Biochemist: Our target is a PemK/MazF family toxin from a type II toxin-antitoxin system of Cetobacterium, and the binder is an antibody Fv.

Target: MPMLKGEVWLAEFPFEEDPNQSKIRPVVILDNGNLEHLKVLSVKITSKFARDEYDVPLLYWQQAKLRFPSIARTSKFMYLPKSVFKYRLGDLHDDDMKLLETKFMEFIMNSNK

Starting Fv: VH: QVQLVQSGAEVKKPGSSVKVSCKASGGSISDLEISWVRQAPGQGLEWMGWIDIYIGYKNYAQKFQGRVIITADESSNTAYMELNSLKSEDTAVYYCAKDLVDTSNGIPLPSGGALDIWGQGTMVTVSS VL: DIVLTQTPLSLPVSLGDQASISCRSSQSLVDEDDDNYVHWYLQKPGQSPKLLIYKTSNRFSGVPDRFSGSGSGTDFTLKISRVEAEDLGVYFCSQEDPSLKITFGAGTKLELK

Where does it sit?

Structural biologist: Across a largely basic surface of strands and loops. The heavy chain covers R67, F68 and Y87, while the light chain meets F15, K23, R25 and K44. Antibody residues carry H: or L: and are numbered sequentially along each chain; target residues have no prefix. All structures and binding effects here come from computation, not measurement.

Biochemist: Take H:L109→M, in CDR-H3, where leucine just grazes S47 and F68.

Structural biologist: It is predicted to be helpful and becomes the current lead. Methionine also brushes K48. Its flexibility may suit this edge, though such light contacts explain little.

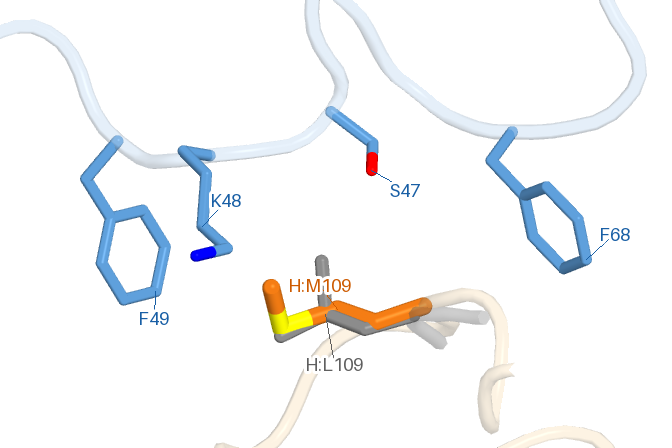
H:L109→M near S47, K48 and F68, with the old side chain gray, the new one orange and target residues blue. These views use one predicted model apiece and draw its polar contacts as dashes; only those that persist from model to model count as bonds in the text.

Biochemist: What about H:Y54→F? That CDR-H2 tyrosine rests against K65.

Structural biologist: The prediction is harmless, with no gain, so tyrosine stays. Phenylalanine keeps the K65 contact, suggesting the ring suffices for it.

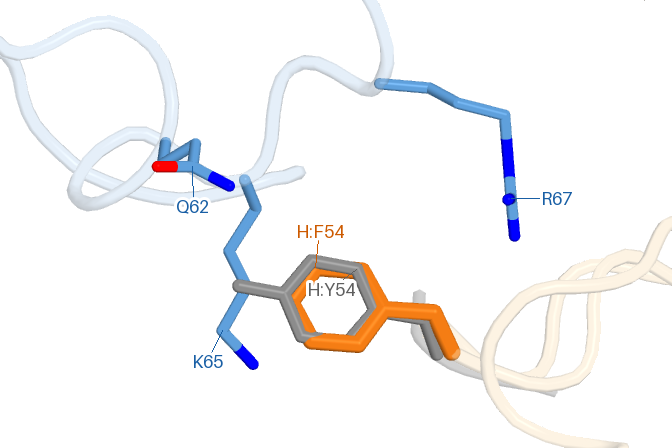
H:Y54→F beside Q62, K65 and R67.

Biochemist: Now H:Y57→L/L:D31→E/L:D34→R. The tyrosine lies on L10 and Y87. In CDR-L1, L:D31 touches F15 and pairs with K44, and L:D34 pairs with K23 and R25.

Structural biologist: This mutant is predicted to be very harmful. No reliable pose emerges, so its contacts are unknown. Arginine facing two positive residues is a plausible culprit, but the three mutations cannot be separated.

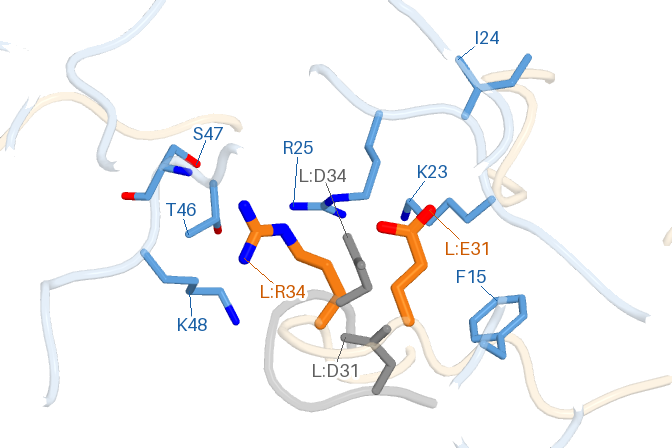
L:D34→R and L:D31→E laid onto the earlier design's pose, near F15, K23 and R25.

Biochemist: And L:L29→V, where leucine touches F15, D18 and Q21?

Structural biologist: Predicted harmless, and the current lead stands. Valine retains only F15, so the other two contacts probably contribute little.

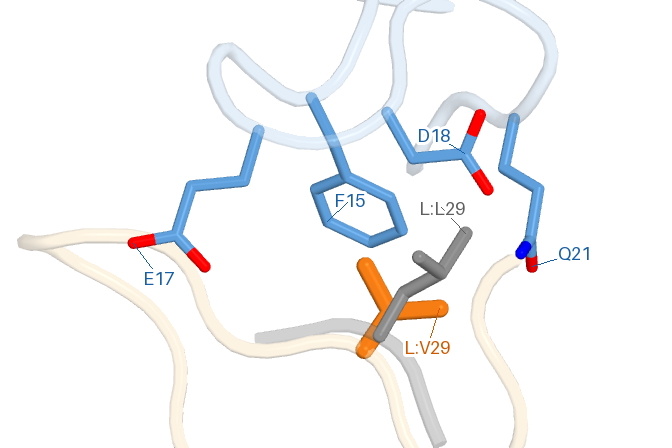
L:L29→V near F15, D18 and Q21.

Biochemist: Consider H:E33→R/H:Y54→F/L:L100→F. The glutamate forms a salt bridge with R67, the tyrosine meets K65, and the CDR-L3 leucine sits on I24.

Structural biologist: Together they are predicted to be harmful. H:R33 finds no stable partner, H:F54 touches K65 and R67, and L:F100 stays on I24. Light-chain packing against Q21 and R73 is lost. This mutant alone cannot tell us which mutation is responsible.

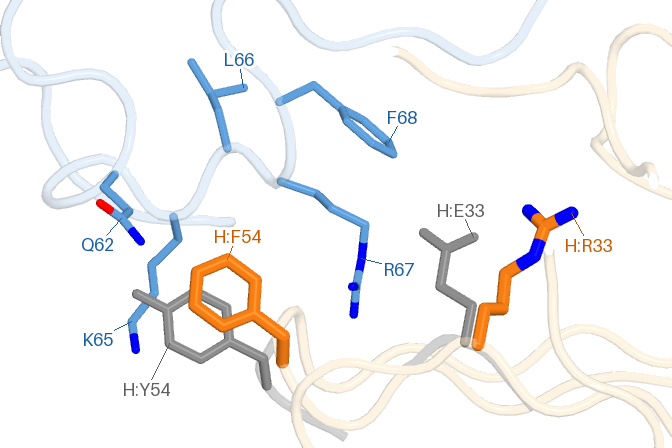
H:Y54→F and H:E33→R around K65, L66 and R67.

Biochemist: Then H:E33→R alone, replacing that CDR-H1 partner of R67?

Structural biologist: It is predicted to be helpful and joins the current lead. Arginine hardly touches R67, but H:Y54 now packs against L66 and R67 and hydrogen-bonds to the L66 backbone. That rearrangement may outweigh the lost salt bridge. The preceding mutant's trouble therefore seems to involve one or both phenylalanines.

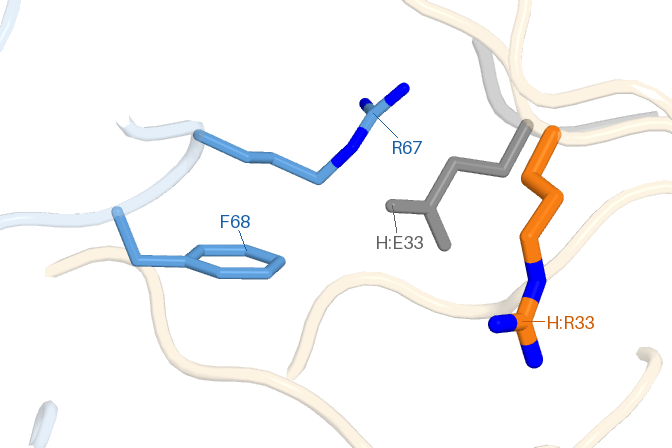
H:E33→R beside R67 and F68.

Biochemist: Next is L:P98→L in CDR-L3. Proline contacts F15 and K23, and its backbone hydrogen-bonds to that of I24.

Structural biologist: Harmless, by prediction, and it is not kept. Leucine preserves all that and adds Q21 and S22, so extra contact need not bring a benefit.

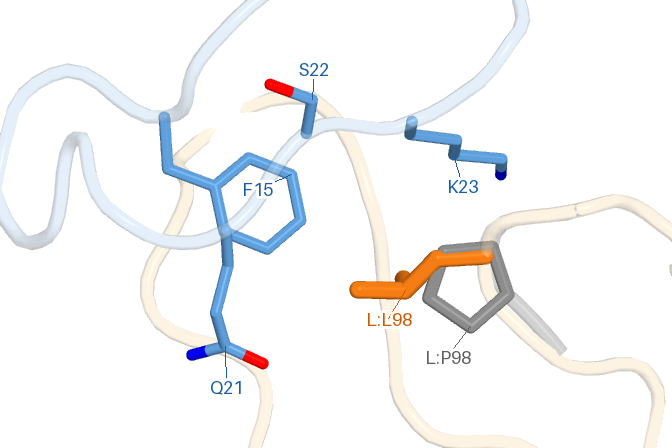
L:P98→L against F15, Q21, S22 and K23.

Biochemist: What does H:Y57→F do to the CDR-H2 ring lying on L10 and Y87?

Structural biologist: The predicted effect is harmful. Phenylalanine still touches both. That points to the missing hydroxyl, although the contacts do not reveal its role.

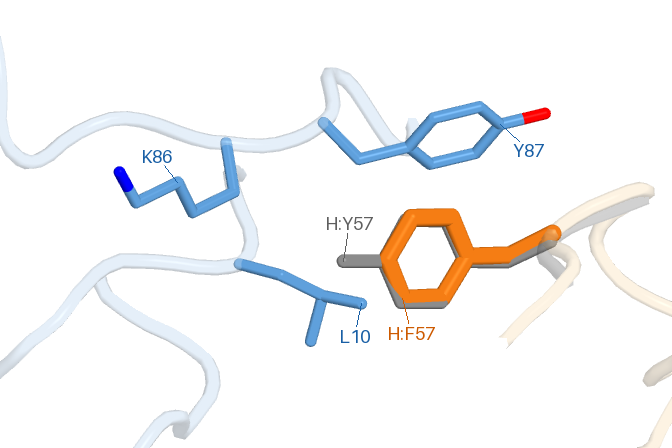
H:Y57→F near L10, K86 and Y87.

Biochemist: How about H:M109→I/L:P98→L/L:S99→T? Methionine skims S47 and F68, proline holds F15, K23 and I24, and serine grazes I24.

Structural biologist: This combination is predicted to be harmful. Isoleucine brushes only F68, leucine adds S22, and threonine still grazes I24. Since L:P98→L is tolerated alone, suspicion falls on the two beta-branched replacements or their interplay with it.

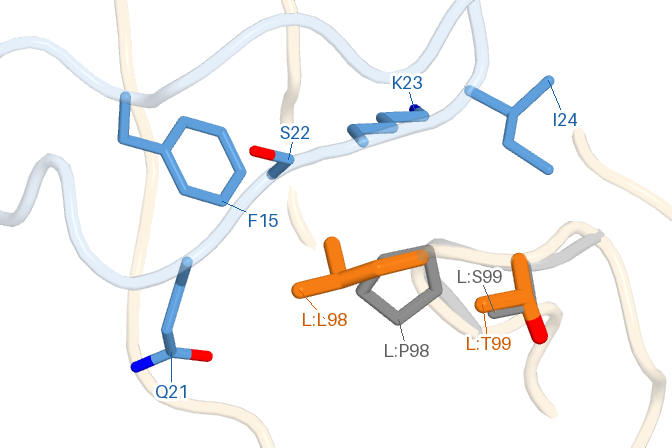
L:P98→L and L:S99→T near F15, S22, K23 and I24.

Biochemist: And H:P110→I? This CDR-H3 proline nestles against S47 and F68.

Structural biologist: That is predicted to be severely harmful. The pose shifts and isoleucine lands on R67. H:I107 loses F49, H:P108 loses P69, and H:Y54 loses its packing on L66. Proline's rigidity probably shapes the loop so that several neighbours fit at once.

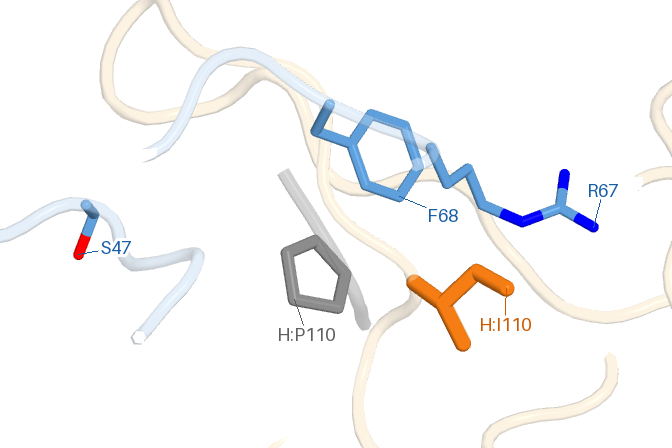
H:P110→I among S47, R67 and F68.

Biochemist: Suppose H:Y57→V replaces the ring on L10 and Y87.

Structural biologist: It comes out harmful in the prediction. Valine reaches only Y87, H:Y54 lets go of L66, and H:I55 loses its backbone hydrogen bond to Y87. Tyrosine may help position the whole loop.

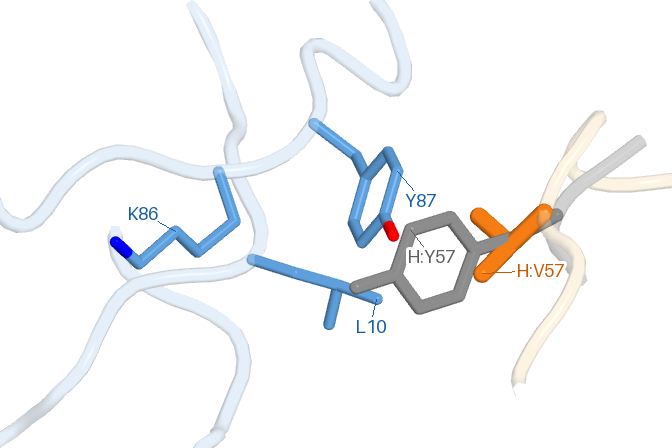
H:Y57→V near L10 and Y87.

Biochemist: Now H:L32→P/L:L29→M/L:D34→N. The heavy-chain leucine skims R67, the light-chain one touches F15 and Q21, and the aspartate bridges K23 and R25.

Structural biologist: The set is predicted to be strongly harmful. Proline packs against R67, methionine keeps only F15, and asparagine hydrogen-bonds to K23 but forms neither salt bridge. Contacts around R67 reshuffle, and H:Y54 loses L66. Either the missing charge or a distorted CDR-H1 could be responsible.

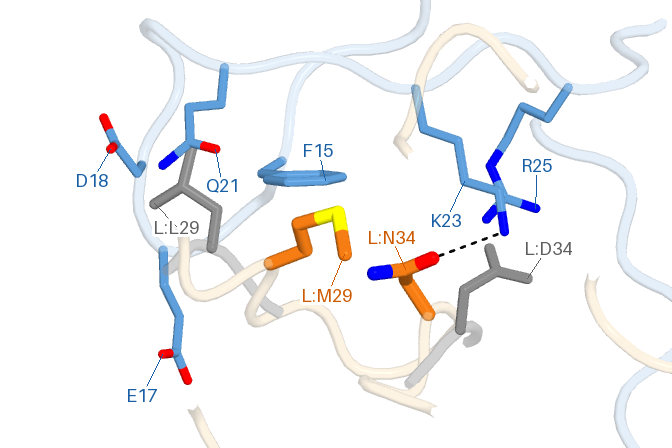
L:D34→N and L:L29→M near F15, Q21, K23 and R25.

Biochemist: What of H:Y57→G, removing the side chain that covers L10 and Y87?

Structural biologist: Harmful is the prediction. Glycine scarcely meets Y87. The backbone hydrogen bonds from H:I55 and H:G56 to Y87 vanish, though H:K58 gains one. With phenylalanine and valine also falling short, both ring and hydroxyl appear to matter.

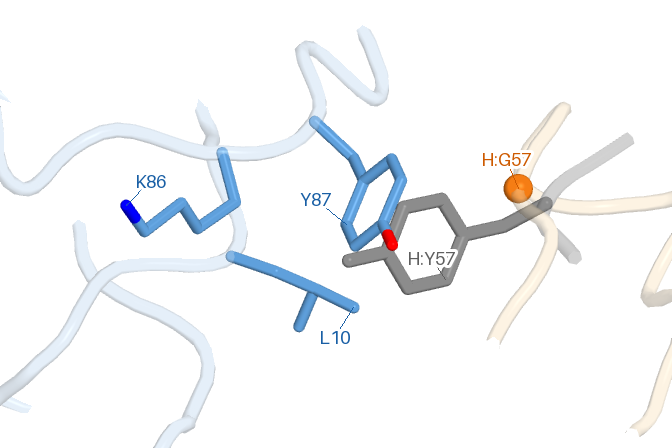
H:Y57→G near L10 and Y87.

Biochemist: Take H:D31→N/H:M109→G/L:S99→T. The aspartate hydrogen-bonds to R67 through backbone, methionine brushes S47 and F68, and serine skims I24.

Structural biologist: They are predicted to be harmless overall, and none is adopted. Asparagine keeps the backbone bond, glycine grazes F68, and threonine grazes I24. H:P108 moves from P69 to F68. Methionine seems dispensable in this company, though opposing effects could cancel.

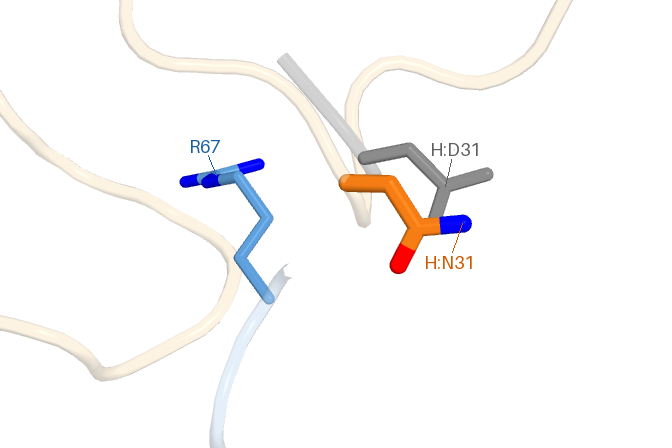
H:D31→N beside R67.

Biochemist: And H:I55→T/L:L29→W/L:P98→L? Isoleucine touches L89 and makes a backbone bond to Y87. Leucine contacts F15 and Q21, and proline contacts F15, K23 and I24.

Structural biologist: This mutant is predicted to be helpful, and all three enter the current lead. Threonine keeps both contacts, tryptophan lies on F15, and L:L98 adds Q21 and S22. L:S28 gains a hydrogen bond to Q21 and L:D33 one to T46, while H:G56 loses its bond to Y87 and L:E32 its salt bridge to K76. Better packing around F15 is plausible, but no single mutation can take the credit.

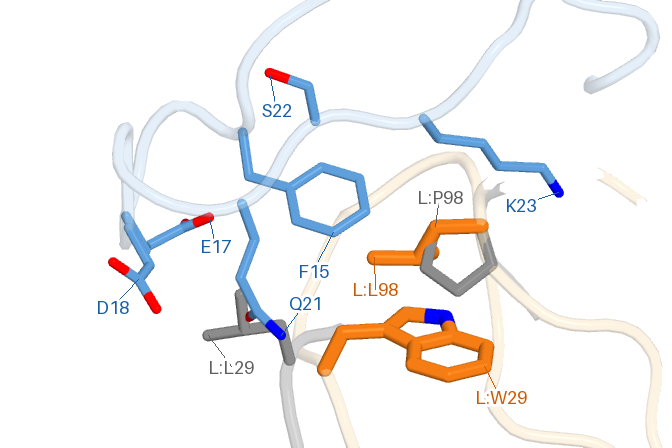
L:P98→L and L:L29→W around F15, Q21, S22 and K23.

Biochemist: What about H:D31→E, at that backbone bond to R67?

Structural biologist: It is predicted to be harmless, so aspartate remains. The bond persists, as it does with asparagine, which fits a contact that depends little on the side chain.

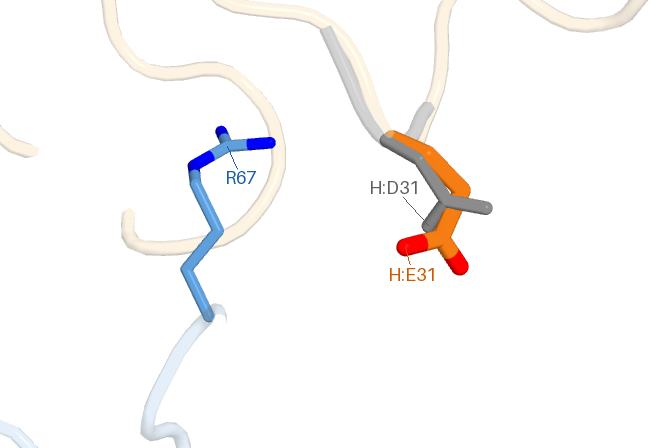
H:D31→E beside R67.

Biochemist: Then H:R33→Y/H:G56→L/L:E32→N. Arginine grazes R67 and glycine grazes Y87. The glutamate pairs with K44 and R51 but lies near the like-charged E16.

Structural biologist: The three are predicted to be harmful together. Tyrosine packs against R67, leucine hardly touches Y87, and asparagine trades both salt bridges for a backbone bond to R51. R67 switches its salt bridge from H:D52 to H:D99, and H:Y54 loses L66. Disruption on either chain could explain it.

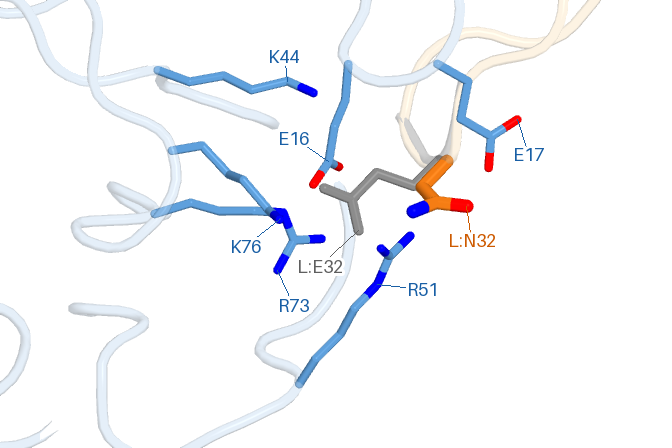
L:E32→N near E16, K44 and R51.

Biochemist: Which design comes out best overall?

Structural biologist: The one carrying H:E33→R/H:I55→T/H:L109→M/L:L29→W/L:P98→L. It is predicted to be far better than the start, with a confidently modelled interface.

Final Fv: VH: QVQLVQSGAEVKKPGSSVKVSCKASGGSISDLRISWVRQAPGQGLEWMGWIDIYTGYKNYAQKFQGRVIITADESSNTAYMELNSLKSEDTAVYYCAKDLVDTSNGIPMPSGGALDIWGQGTMVTVSS VL: DIVLTQTPLSLPVSLGDQASISCRSSQSWVDEDDDNYVHWYLQKPGQSPKLLIYKTSNRFSGVPDRFSGSGSGTDFTLKISRVEAEDLGVYFCSQEDLSLKITFGAGTKLELK

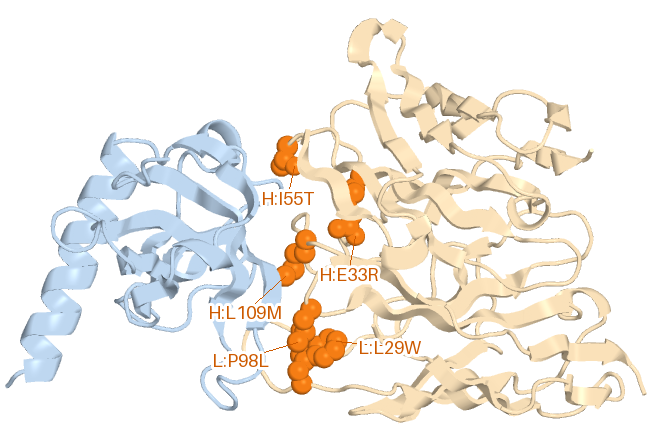
The final complex, with the target pale blue, the binder pale orange and side chains that differ from the start as orange spheres.

Biochemist: So what does this target want from a binder?

Structural biologist: The predictions favor tyrosine at H:57 over L10 and Y87, and proline at H:110 against S47 and F68. At R67 they prefer arginine to glutamate at H:33, with H:D52 supplying the salt bridge and H:Y54 reaching L66. They favor an acidic run from L:D31 to L:D35 facing K23, R25, K44, K48, R51 and R73, although the evidence comes from contacts and combined mutations. F15 accepts hydrophobic partners at L:29 and L:98, methionine beats leucine at H:109, and H:31 is tolerant.

Avoid trimming H:Y57, even by its hydroxyl, or replacing H:P110, and be wary of removing negative charge from CDR-L1. Judge each mutation by its neighbours too, since giving up a salt bridge can help when the adjacent loop fits better.